User: The target is a bacterial DUF86 domain-containing protein: MNEVLFRKLERLKEEVIYLEKNKAKFLKTLQASADIKKMAERSVYLCAEITLDIADMVIAIKGLPKPSTYSDSIYKLGDYKIVPKSFARSIIYIAGLRNFLAHDYQIDTSDNLRIFLKSGLSDIKRFIGYIEKL

The starting binder is a nanobody: QVQLVESGGGMVQPGGSLRLSCAASGFTFEYYMMSWVRRAPGKGPEWVSTIFAHSRWINYADSVKGRFTISRDNAKNTLYLQMNSLKPEDTALYYCAADLSRGLLFHWGQGTQVTVSS

The predicted pose of the binder on its target:
């Protein structure tokens, strides 16, 4: 495994562990505490960004066409059978999520964070599993 | 070539309704988060609503929540905004926006005018 890819995978696992450890606290207090919301936003953003970085890196390592957008990065993983096509489509929302969290702090992100905490972490763990088998 | 064409605007009385449409072409519509943004006279752009790819996640600005409904039809490459209980404060040029970049590049349509006046 490429050394930089390995380090990115380890960093992503650290964020998953952090979010899993704090999931119950975040789900309970997200609406009531701006500090908790900022902590959750930062970690979810990092999960999304590192996932997309890994997708881009795998595409580059395999000598595949350079993706033009974050959604294209995820699409290419499926189209070139690096992950199952249906799985790639199920995680395309990660591209939107990363951009949504990066570009507009006026928006109440609480529902996105709750959904990610409840179901998105399993998507990230499945993604890690596919990349480790390469 | 990416194109976004808004339609459905017009003049309406307070309390009325309008349905905006945005026809998209030149990209794989179903893979991208889509937004509505509006610009009132003399003001900067204001985010209105966002719908994520595959219609799983939807967000609204507080000023429109409960009154506006965003939706999309991926088979028709079309974004919609159903606007109910319209107020004079909703008067603006409404734009369809697509986040097609790795950063700051948003693609915008030409906009459709909504005017709410008594």
């Amino acid at each position: 495994m490429n050394e930089v890819l390995f380090r990115k995978l380890e960093r992503l696992k650290e964020e998953v562990i952090y979010l899993e450890k704090n999931k119950a606290k975040f789900l309970k207090t997200l609406q009531a505490s701006a500090d908790i919301k900022k902590m959750a936003e930062r970690s979810v953003y990092l999960c999304a960004e590192i996932t997309l970085d890994i997708a881009d890196m795998v595409i580059a390592i395999k000598g595949l066409p350079k993706p033009s957008t974050y959604s294209d990065s995820i699409y290419k993983l499926g189209d070139y059978k690096i992950v199952p096509k249906s799985f790639a489509r199920s995680i395309i929302y990660i591209a939107g999520l990363r951009n949504f969290l990066a570009h507009d702090y006026q928006i109440d992100t609480s529902d996105n964070l709750r959904i990610f905490l409840k179901s998105g972490l399993s998507d990230i763990k499945r993604f890690i599993g596919y990349i480790e088998k390469l | 070539q990416v194109q976004l064409v808004e339609s459905g605007g017009g003049m309406v009385q307070p309390g009325g309704s309008l349905r905006l449409s945005c026809a998209a072409s030149g990209f794989t519509f179903e893979y991208y988060m889509m937004s509505w943004v509006r610009r009132a006279p003399g003001k900067g752009p204001e985010w209105v609503s966002t719908i994520f790819a595959h219609s799983r996640w939807i967000n609204y600005a507080d000023s429109v929540k409960g009154r506006f409904t965003i939706s999309r039809d991926n088979a028709k490459n079309t974004l919609y905004l159903q606007m109910n209980s319209l107020k004079p404060e909703d008067t603006a040029l409404y734009y369809c926006a697509a986040d097609l970049s790795r950063g700051l590049l948003f693609h915008w349509g030409q906009g459709t005018q909504v005017t709410v006046s008594s």

Where do they meet?

Expert: The site is mostly helical. The binder's CDR2 covers a hydrophobic patch around target Tyr93, Gly96, Leu97 and Phe100. CDR1 lies against target Thr69 and Ser71, and CDR3 reaches target Asp56 and Asn99. Numbering runs sequentially along each chain, without an antibody scheme. All structures and binding outcomes here are computed, not measured.

User: Binder Tyr31 rests against target Tyr75 and Ile92, its backbone hydrogen-bonded to Ser71, while binder Leu104 grazes target His103. Will the target be bound less tightly after Tyr31Asn + Leu104Gly?

Expert: No, it is predicted to be bound more tightly, making this the current lead. Asn31 keeps target Ser71 and Ile92 but leaves Tyr75, and Gly104 has no lasting contact. Binder His54 now meets target Arg89, which may help, but neither swap can be credited alone.

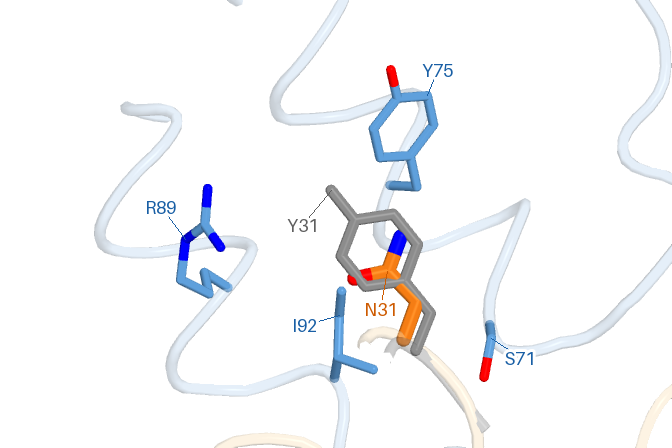
Tyr31Asn near target Ser71, Tyr75 and Ile92, with the old side chain gray, the new one orange and target residues blue. Dashes in these pictures mark polar contacts in a single prediction; the text follows the consensus of the predictions, so the two can differ.

User: Binder Phe106, in CDR3, leans on target His103. Does the Phe106His variant retain less affinity than the current lead?

Expert: No, its predicted affinity is about the same, and Phe106 stays. The histidine makes no persistent contact, suggesting that this packing contributes little.

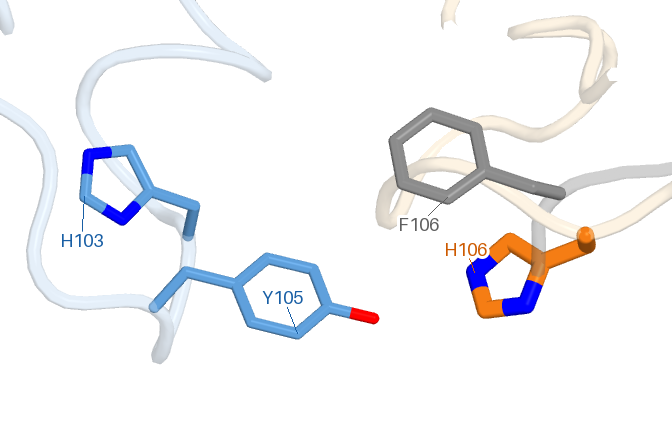
Phe106His beside target His103 and Tyr105.

User: Binder Phe52, in CDR2, covers target Gly96, Leu97 and Phe100, and Phe106 still meets target His103. What happens to binding with Phe52Met + Phe106Tyr?

Expert: Predicted binding gets far weaker, and both swaps are dropped. The complex cannot be placed reliably, so its contacts are unknown. Since position 106 tolerates histidine, losing the flat ring over target Gly96 is the likelier cause, though it isn't isolated.

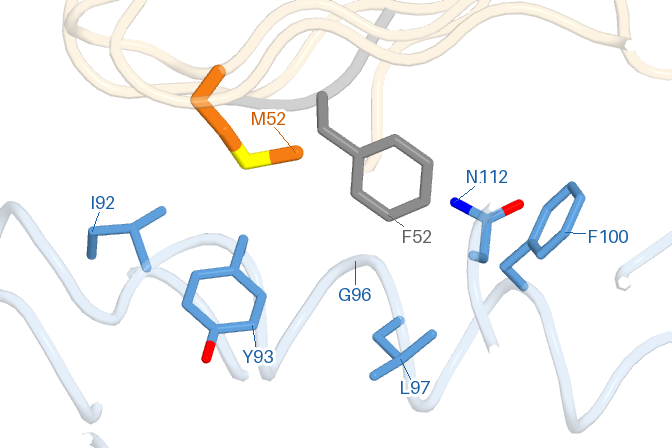
Phe52Met among target Gly96, Leu97 and Phe100.

User: Binder Tyr32 hydrogen-bonds to target Thr69 and sits against it and Ser71. Binder His54 touches target Arg89 and Ile92. Evaluate Tyr32His + His54Tyr against the current lead.

Expert: It is expected to outperform the current lead, and replaces it. His32 preserves the tyrosine's contacts with a smaller ring, while Tyr54 keeps only target Arg89. New hydrogen bonds link binder Ser101's backbone to target Asn99, and binder Arg102 to target Ser68's backbone. The pair may help CDR3 settle against the target.

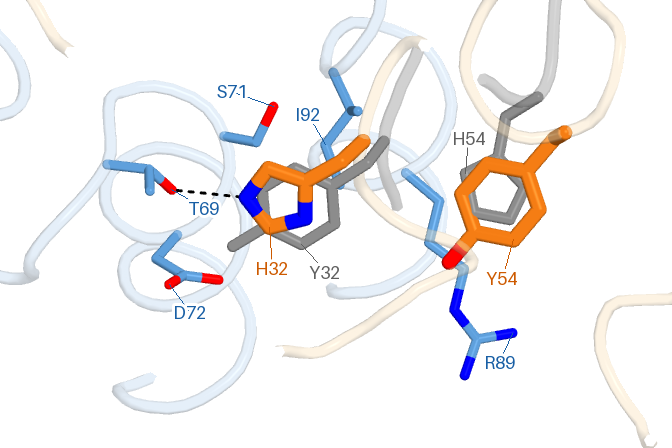
Tyr32His + His54Tyr with target Thr69, Ser71, Arg89 and Ile92.

User: Binder Ser55, in CDR2, has no stable contact with the target. Will the target be bound less tightly after Ser55Ala?

Expert: No, about equally tightly in the prediction, so Ser55 remains. Alanine finds no partner either, and the hydroxyl appears dispensable.

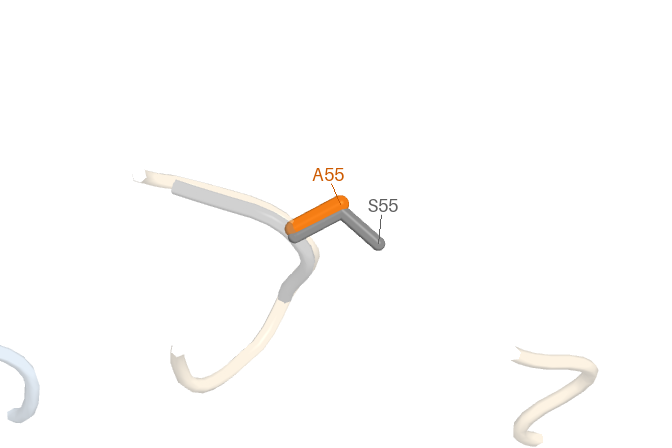
Ser55Ala, with no target residue near enough to draw.

User: Binder Ala53, also in CDR2, only brushes target Ile92. Does the Ala53Gly variant retain less affinity?

Expert: Yes, it is predicted to retain far less, so Ala53 stays. Gly53 has no regular contact. Binder Arg102 gains packing against target Pro67, but binder Arg56 loses its hydrogen bond to target Ser90's backbone, its packing with Tyr93 and its salt bridge to Asp123. Glycine allows more backbone motion and may loosen CDR2, so even a residue that hardly meets the target can matter.

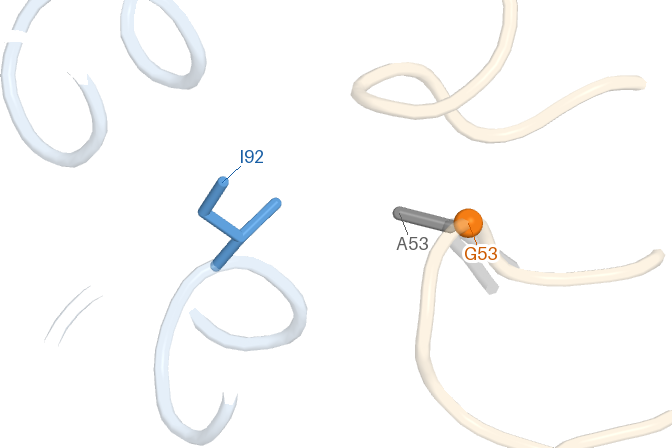
Ala53Gly next to target Ile92.

User: Binder His32 hydrogen-bonds to target Thr69 and touches Ser71, while Leu100 in CDR3 also lies against Thr69. What happens if we go with His32Asn + Leu100Tyr?

Expert: Modelled binding gets weaker, and the current lead stands. Tyr100 still meets target Thr69, but Asn32 bonds to target Ser71 instead. Binder Tyr54 gains target Ile92, while the hydrogen bonds from binder Asn31 to target Ser71 and binder Arg102 to target Ser68 disappear. This rearranged polar network may be the cost, with either swap contributing.

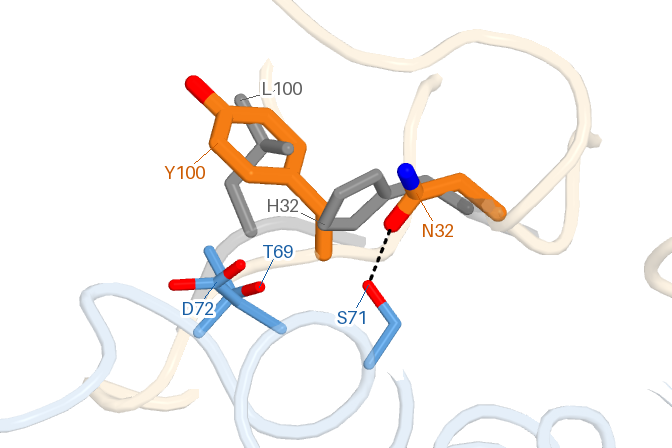
His32Asn + Leu100Tyr around target Thr69, Ser71 and Asp72.

User: Binder Asn59 touches target Phe100 and hydrogen-bonds to Asn112. Binder Arg102 forms a salt bridge with target Asp56 and hydrogen bonds with Ser73, Arg98 and the backbone from Pro67 to Thr69. It also lies against target Thr69, Tyr70 and the like-charged Lys66. Evaluate Asn59Arg + Arg102Tyr.

Expert: It is predicted to underperform the current lead by a wide margin and is discarded. No trustworthy bound arrangement emerges. Tyrosine cannot reproduce arginine's charge or its fan of hydrogen bonds, a plausible cause, though a bulky Arg59 could also interfere.

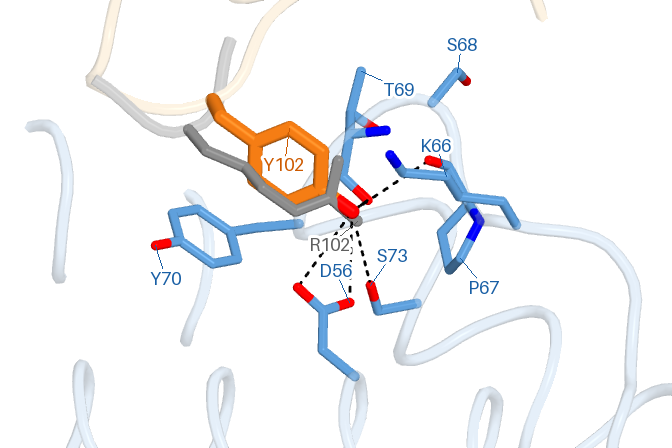
Arg102Tyr with target Asp56, Ser73 and Lys66 through Tyr70.

User: Binder His32 holds target Thr69 and Ser71, and Thr50 in CDR2 contacts target Phe100. Will the target be bound less tightly after His32Val + Thr50Ser?

Expert: Yes, less tightly by prediction, so neither is kept. Val32 merely skims target Ser71, as Ser50 does target Phe100. Again binder Tyr54 gains target Ile92, while binder Asn31 and Arg102 lose their bonds to target Ser71 and Ser68. Valine's side chain cannot hydrogen-bond and serine lacks threonine's methyl, so both may contribute.

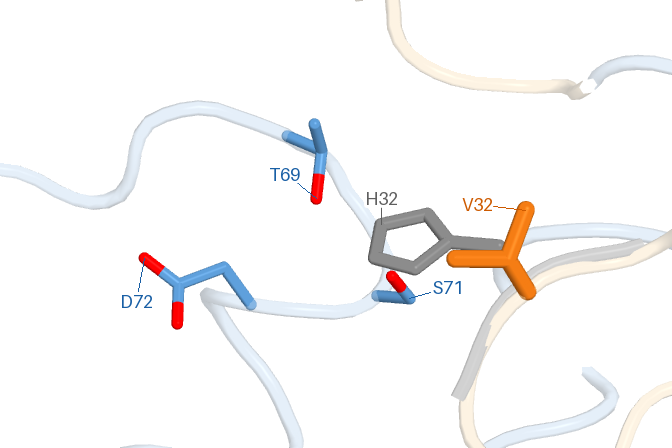
His32Val facing target Thr69, Ser71 and Asp72.

User: Next to His32 and its hold on target Thr69 and Ser71, binder Met33 lies over target Gly96 and Phe100. Does His32Leu + Met33Gln retain less affinity?

Expert: Yes, its computed affinity is far lower, and the current lead stays. Leu32 makes only glancing contact, and Gln33 keeps target Gly96 but loses Phe100. Binder Ser101 and Arg102 lose their bonds to target Asn99 and Ser68. The pair probably mismatches both surfaces, putting a greasy side chain by hydroxyls and a polar one by an aromatic ring.

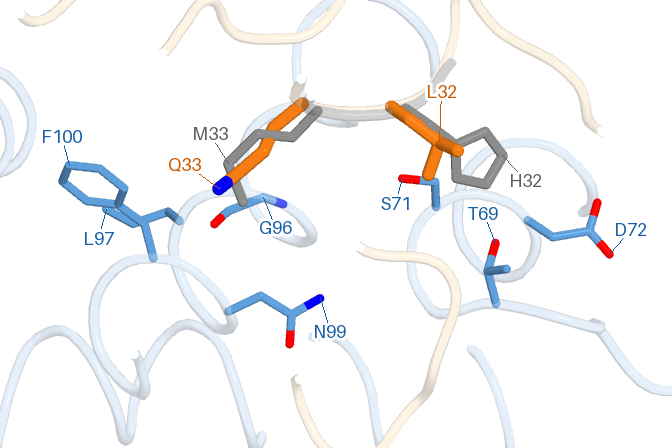
His32Leu + Met33Gln with target Thr69, Ser71, Gly96 and Phe100.

User: Binder Trp57, in CDR2, nestles against target Tyr93, Leu97, Asn112 and Ile115. What happens to binding with Trp57Met?

Expert: It is predicted to improve, and this design becomes the current lead. Met57 reaches the same residues, while binder Arg56 loses its bond to target Ser90's backbone. The contacts don't explain the gain, though a flexible hydrophobic chain may fit this patch better than a rigid indole.

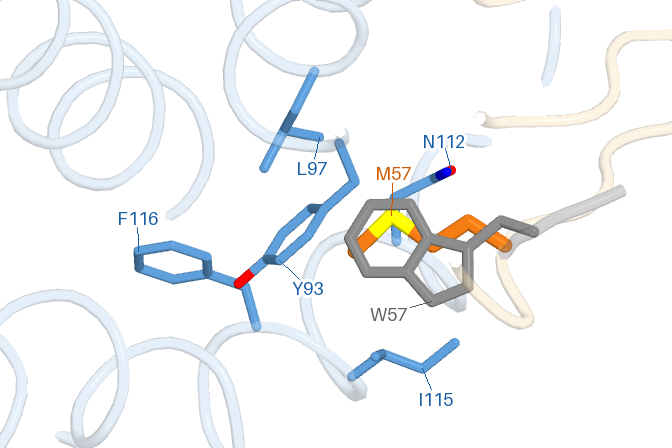
Trp57Met against target Tyr93, Leu97, Asn112 and Ile115.

User: Binder Met57 now occupies that patch, beside Phe52 on target Gly96, Leu97 and Phe100. Evaluate Phe52Tyr + Met57Val.

Expert: It is expected to fall far short of the current lead and is dropped. There is no dependable model of its contacts. Tyrosine may push a hydroxyl into a nonpolar surface, and valine may be too short for its patch, but the effects can't be separated.

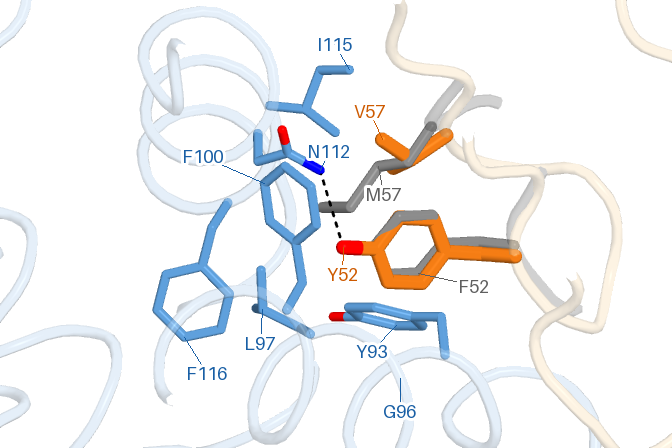
Phe52Tyr + Met57Val near target Tyr93, Gly96, Leu97, Phe100 and Ile115.

User: Binder Met33 covers target Gly96 and Phe100, while binder Arg102 engages target Asp56, Pro67, Thr69, Tyr70 and Ser73. Will the target be bound less tightly after Met33Phe + Arg102His?

Expert: Yes, far less tightly in the model, so both are rejected. Phe33 keeps target Gly96 and trades Phe100 for Tyr105. His102 touches only target Thr69, without the salt bridge or hydrogen bonds. Shorter and mostly neutral, histidine probably cannot replace arginine here, although Phe33 may share the blame.

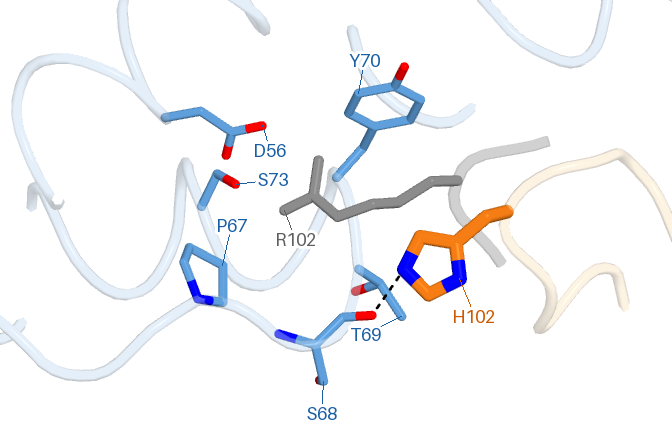
Arg102His with target Asp56, Pro67, Thr69, Tyr70 and Ser73.

User: Binder Asn31 touches target Ile92 and bonds through its backbone to Ser71. Does the reversal Asn31Tyr retain less affinity?

Expert: No, predicted affinity is about the same, and Asn31 stays. Tyrosine keeps both contacts and recovers target Tyr75, which apparently adds little.

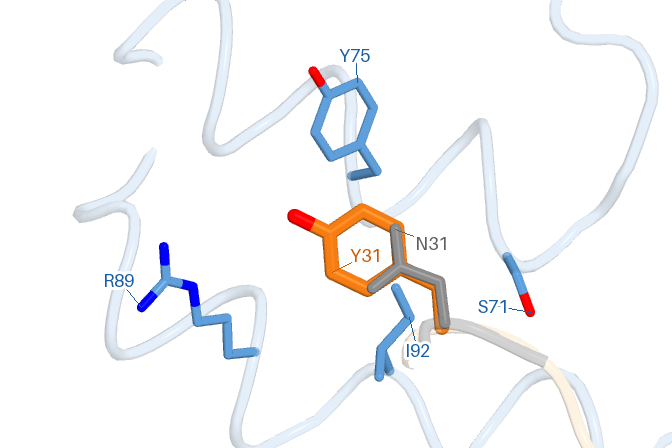
Asn31Tyr beside target Ser71, Tyr75 and Ile92.

User: Binder Tyr54 rests on target Arg89. What happens if we go with Tyr54Gly?

Expert: Nothing really; modelled binding is roughly unchanged, and Tyr54 is retained. Glycine loses that contact, but binder Ala53 meets target Ile92, and binder Arg56 and Gly104 gain hydrogen bonds to target Ser90 and Tyr105. These may compensate, or the ring may simply matter little.

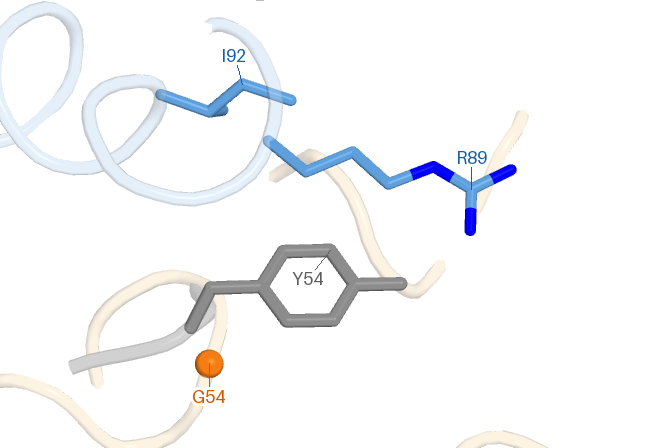
Tyr54Gly near target Arg89 and Ile92.

User: Binder Gly104, in CDR3, lightly brushes target Asn99, His103 and Tyr105. Evaluate the reversal Gly104Leu.

Expert: It probably matches the current lead in predicted binding, so Gly104 stays. Leucine settles against target His103 without evident benefit. Neither swap from the first design proves necessary when reversed alone in this background, leaving that gain unexplained.

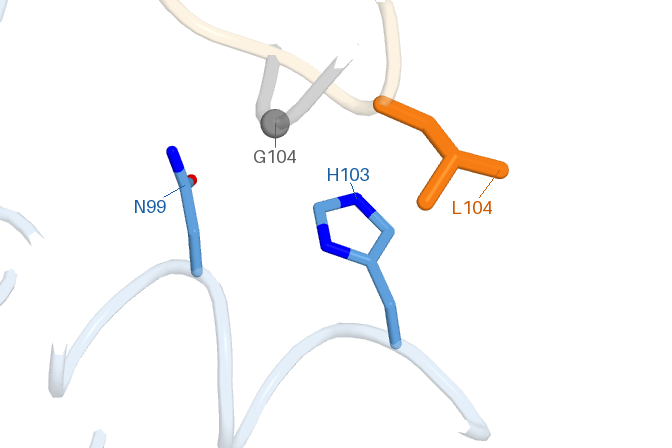
Gly104Leu alongside target Asn99 and His103.

User: Binder Met57 contacts target Tyr93, Leu97, Asn112 and Ile115. Will the target be bound less tightly after Met57Glu?

Expert: Yes, predicted binding is far weaker, and Met57 stays. Glutamate hydrogen-bonds to target Asn112 and still touches Ile115, but loses Tyr93 and Leu97. The new bond probably cannot repay the lost packing and the cost of stripping water from a charge.

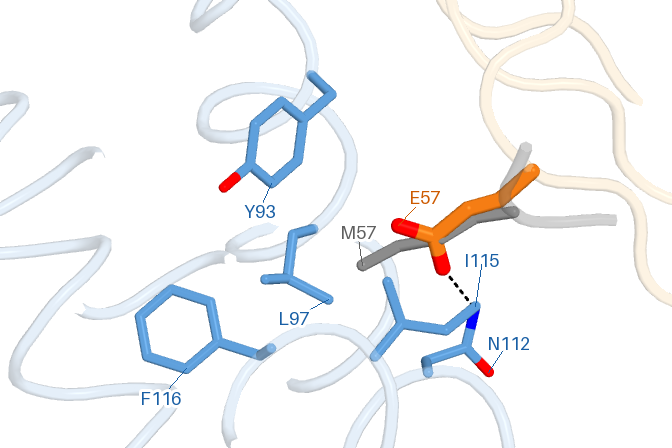
Met57Glu among target Tyr93, Leu97, Asn112 and Ile115.

User: Binder Asn31 touches target Ile92, and the backbones of binder Asn31 and Ser101 bond to target Ser71 and Asn99, respectively. Does Asn31Gly + Ser101Gly retain less affinity?

Expert: No, computed affinity is about the same, so the current lead is unchanged. Gly31's backbone bonds to target Ser71 and Tyr75, while Gly101 only grazes target Tyr70 and Asn99. Binder Thr28 picks up target Tyr75, and binder Arg102 and Gly104 gain bonds to target Thr69 and Asn99. Neighbors seem to make up for what is lost.

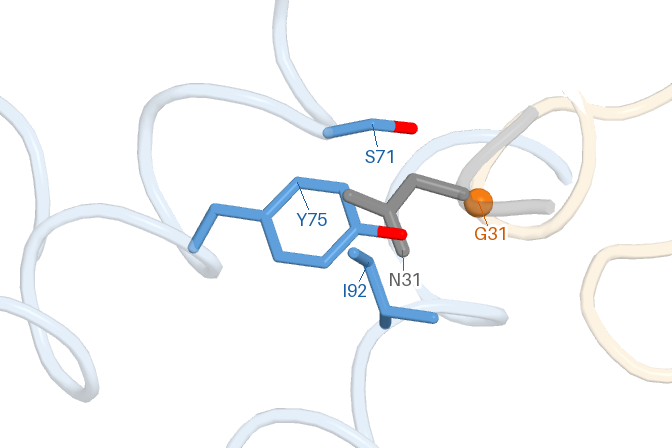
Asn31Gly with target Ser71, Tyr75 and Ile92.

User: Which design comes out best overall?

Expert: The one carrying Tyr31Asn + Tyr32His + His54Tyr + Trp57Met + Leu104Gly. It is predicted to bind far better than the start, with a confidently modelled interface.

Its sequence is: QVQLVESGGGMVQPGGSLRLSCAASGFTFENHMMSWVRRAPGKGPEWVSTIFAYSRMINYADSVKGRFTISRDNAKNTLYLQMNSLKPEDTALYYCAADLSRGGLFHWGQGTQVTVSS

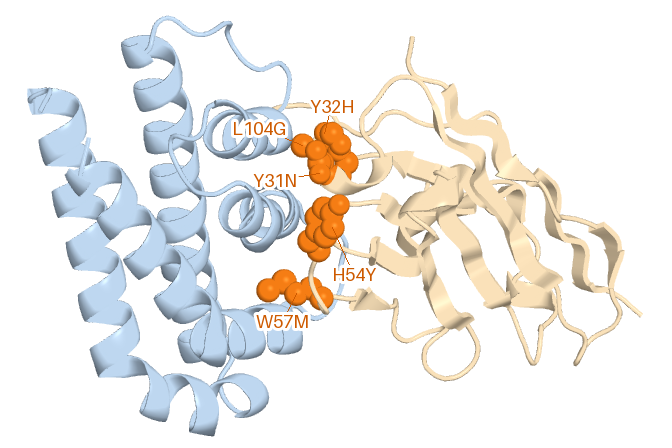
The whole final complex, with the target pale blue, the binder pale orange and side chains that differ from the start as orange spheres.

User: What does this target want from a binder?

Expert: The predictions favor a polar anchor alongside hydrophobic packing. Binder Arg102 supplies the anchor, with a long, positive side chain that reaches target Asp56 and the nearby backbone. Binder position 32 suits a ring that hydrogen-bonds to target Thr69, as histidine does. Binder Met33 and Phe52 provide nonpolar cover for target Gly96 and Phe100. Those preferences are inferred from paired swaps.

Single swaps give firmer support for flexible, hydrophobic methionine at binder position 57, against target Tyr93 and Leu97, and for alanine over glycine at 53. Binder positions 31, 54, 55, 101, 104 and 106 tolerate at least some change.

The predictions argue against a negative charge at binder position 57 or glycine at 53 and, less directly, against replacing Arg102, Phe52 or Met33, or giving up the polar ring at 32.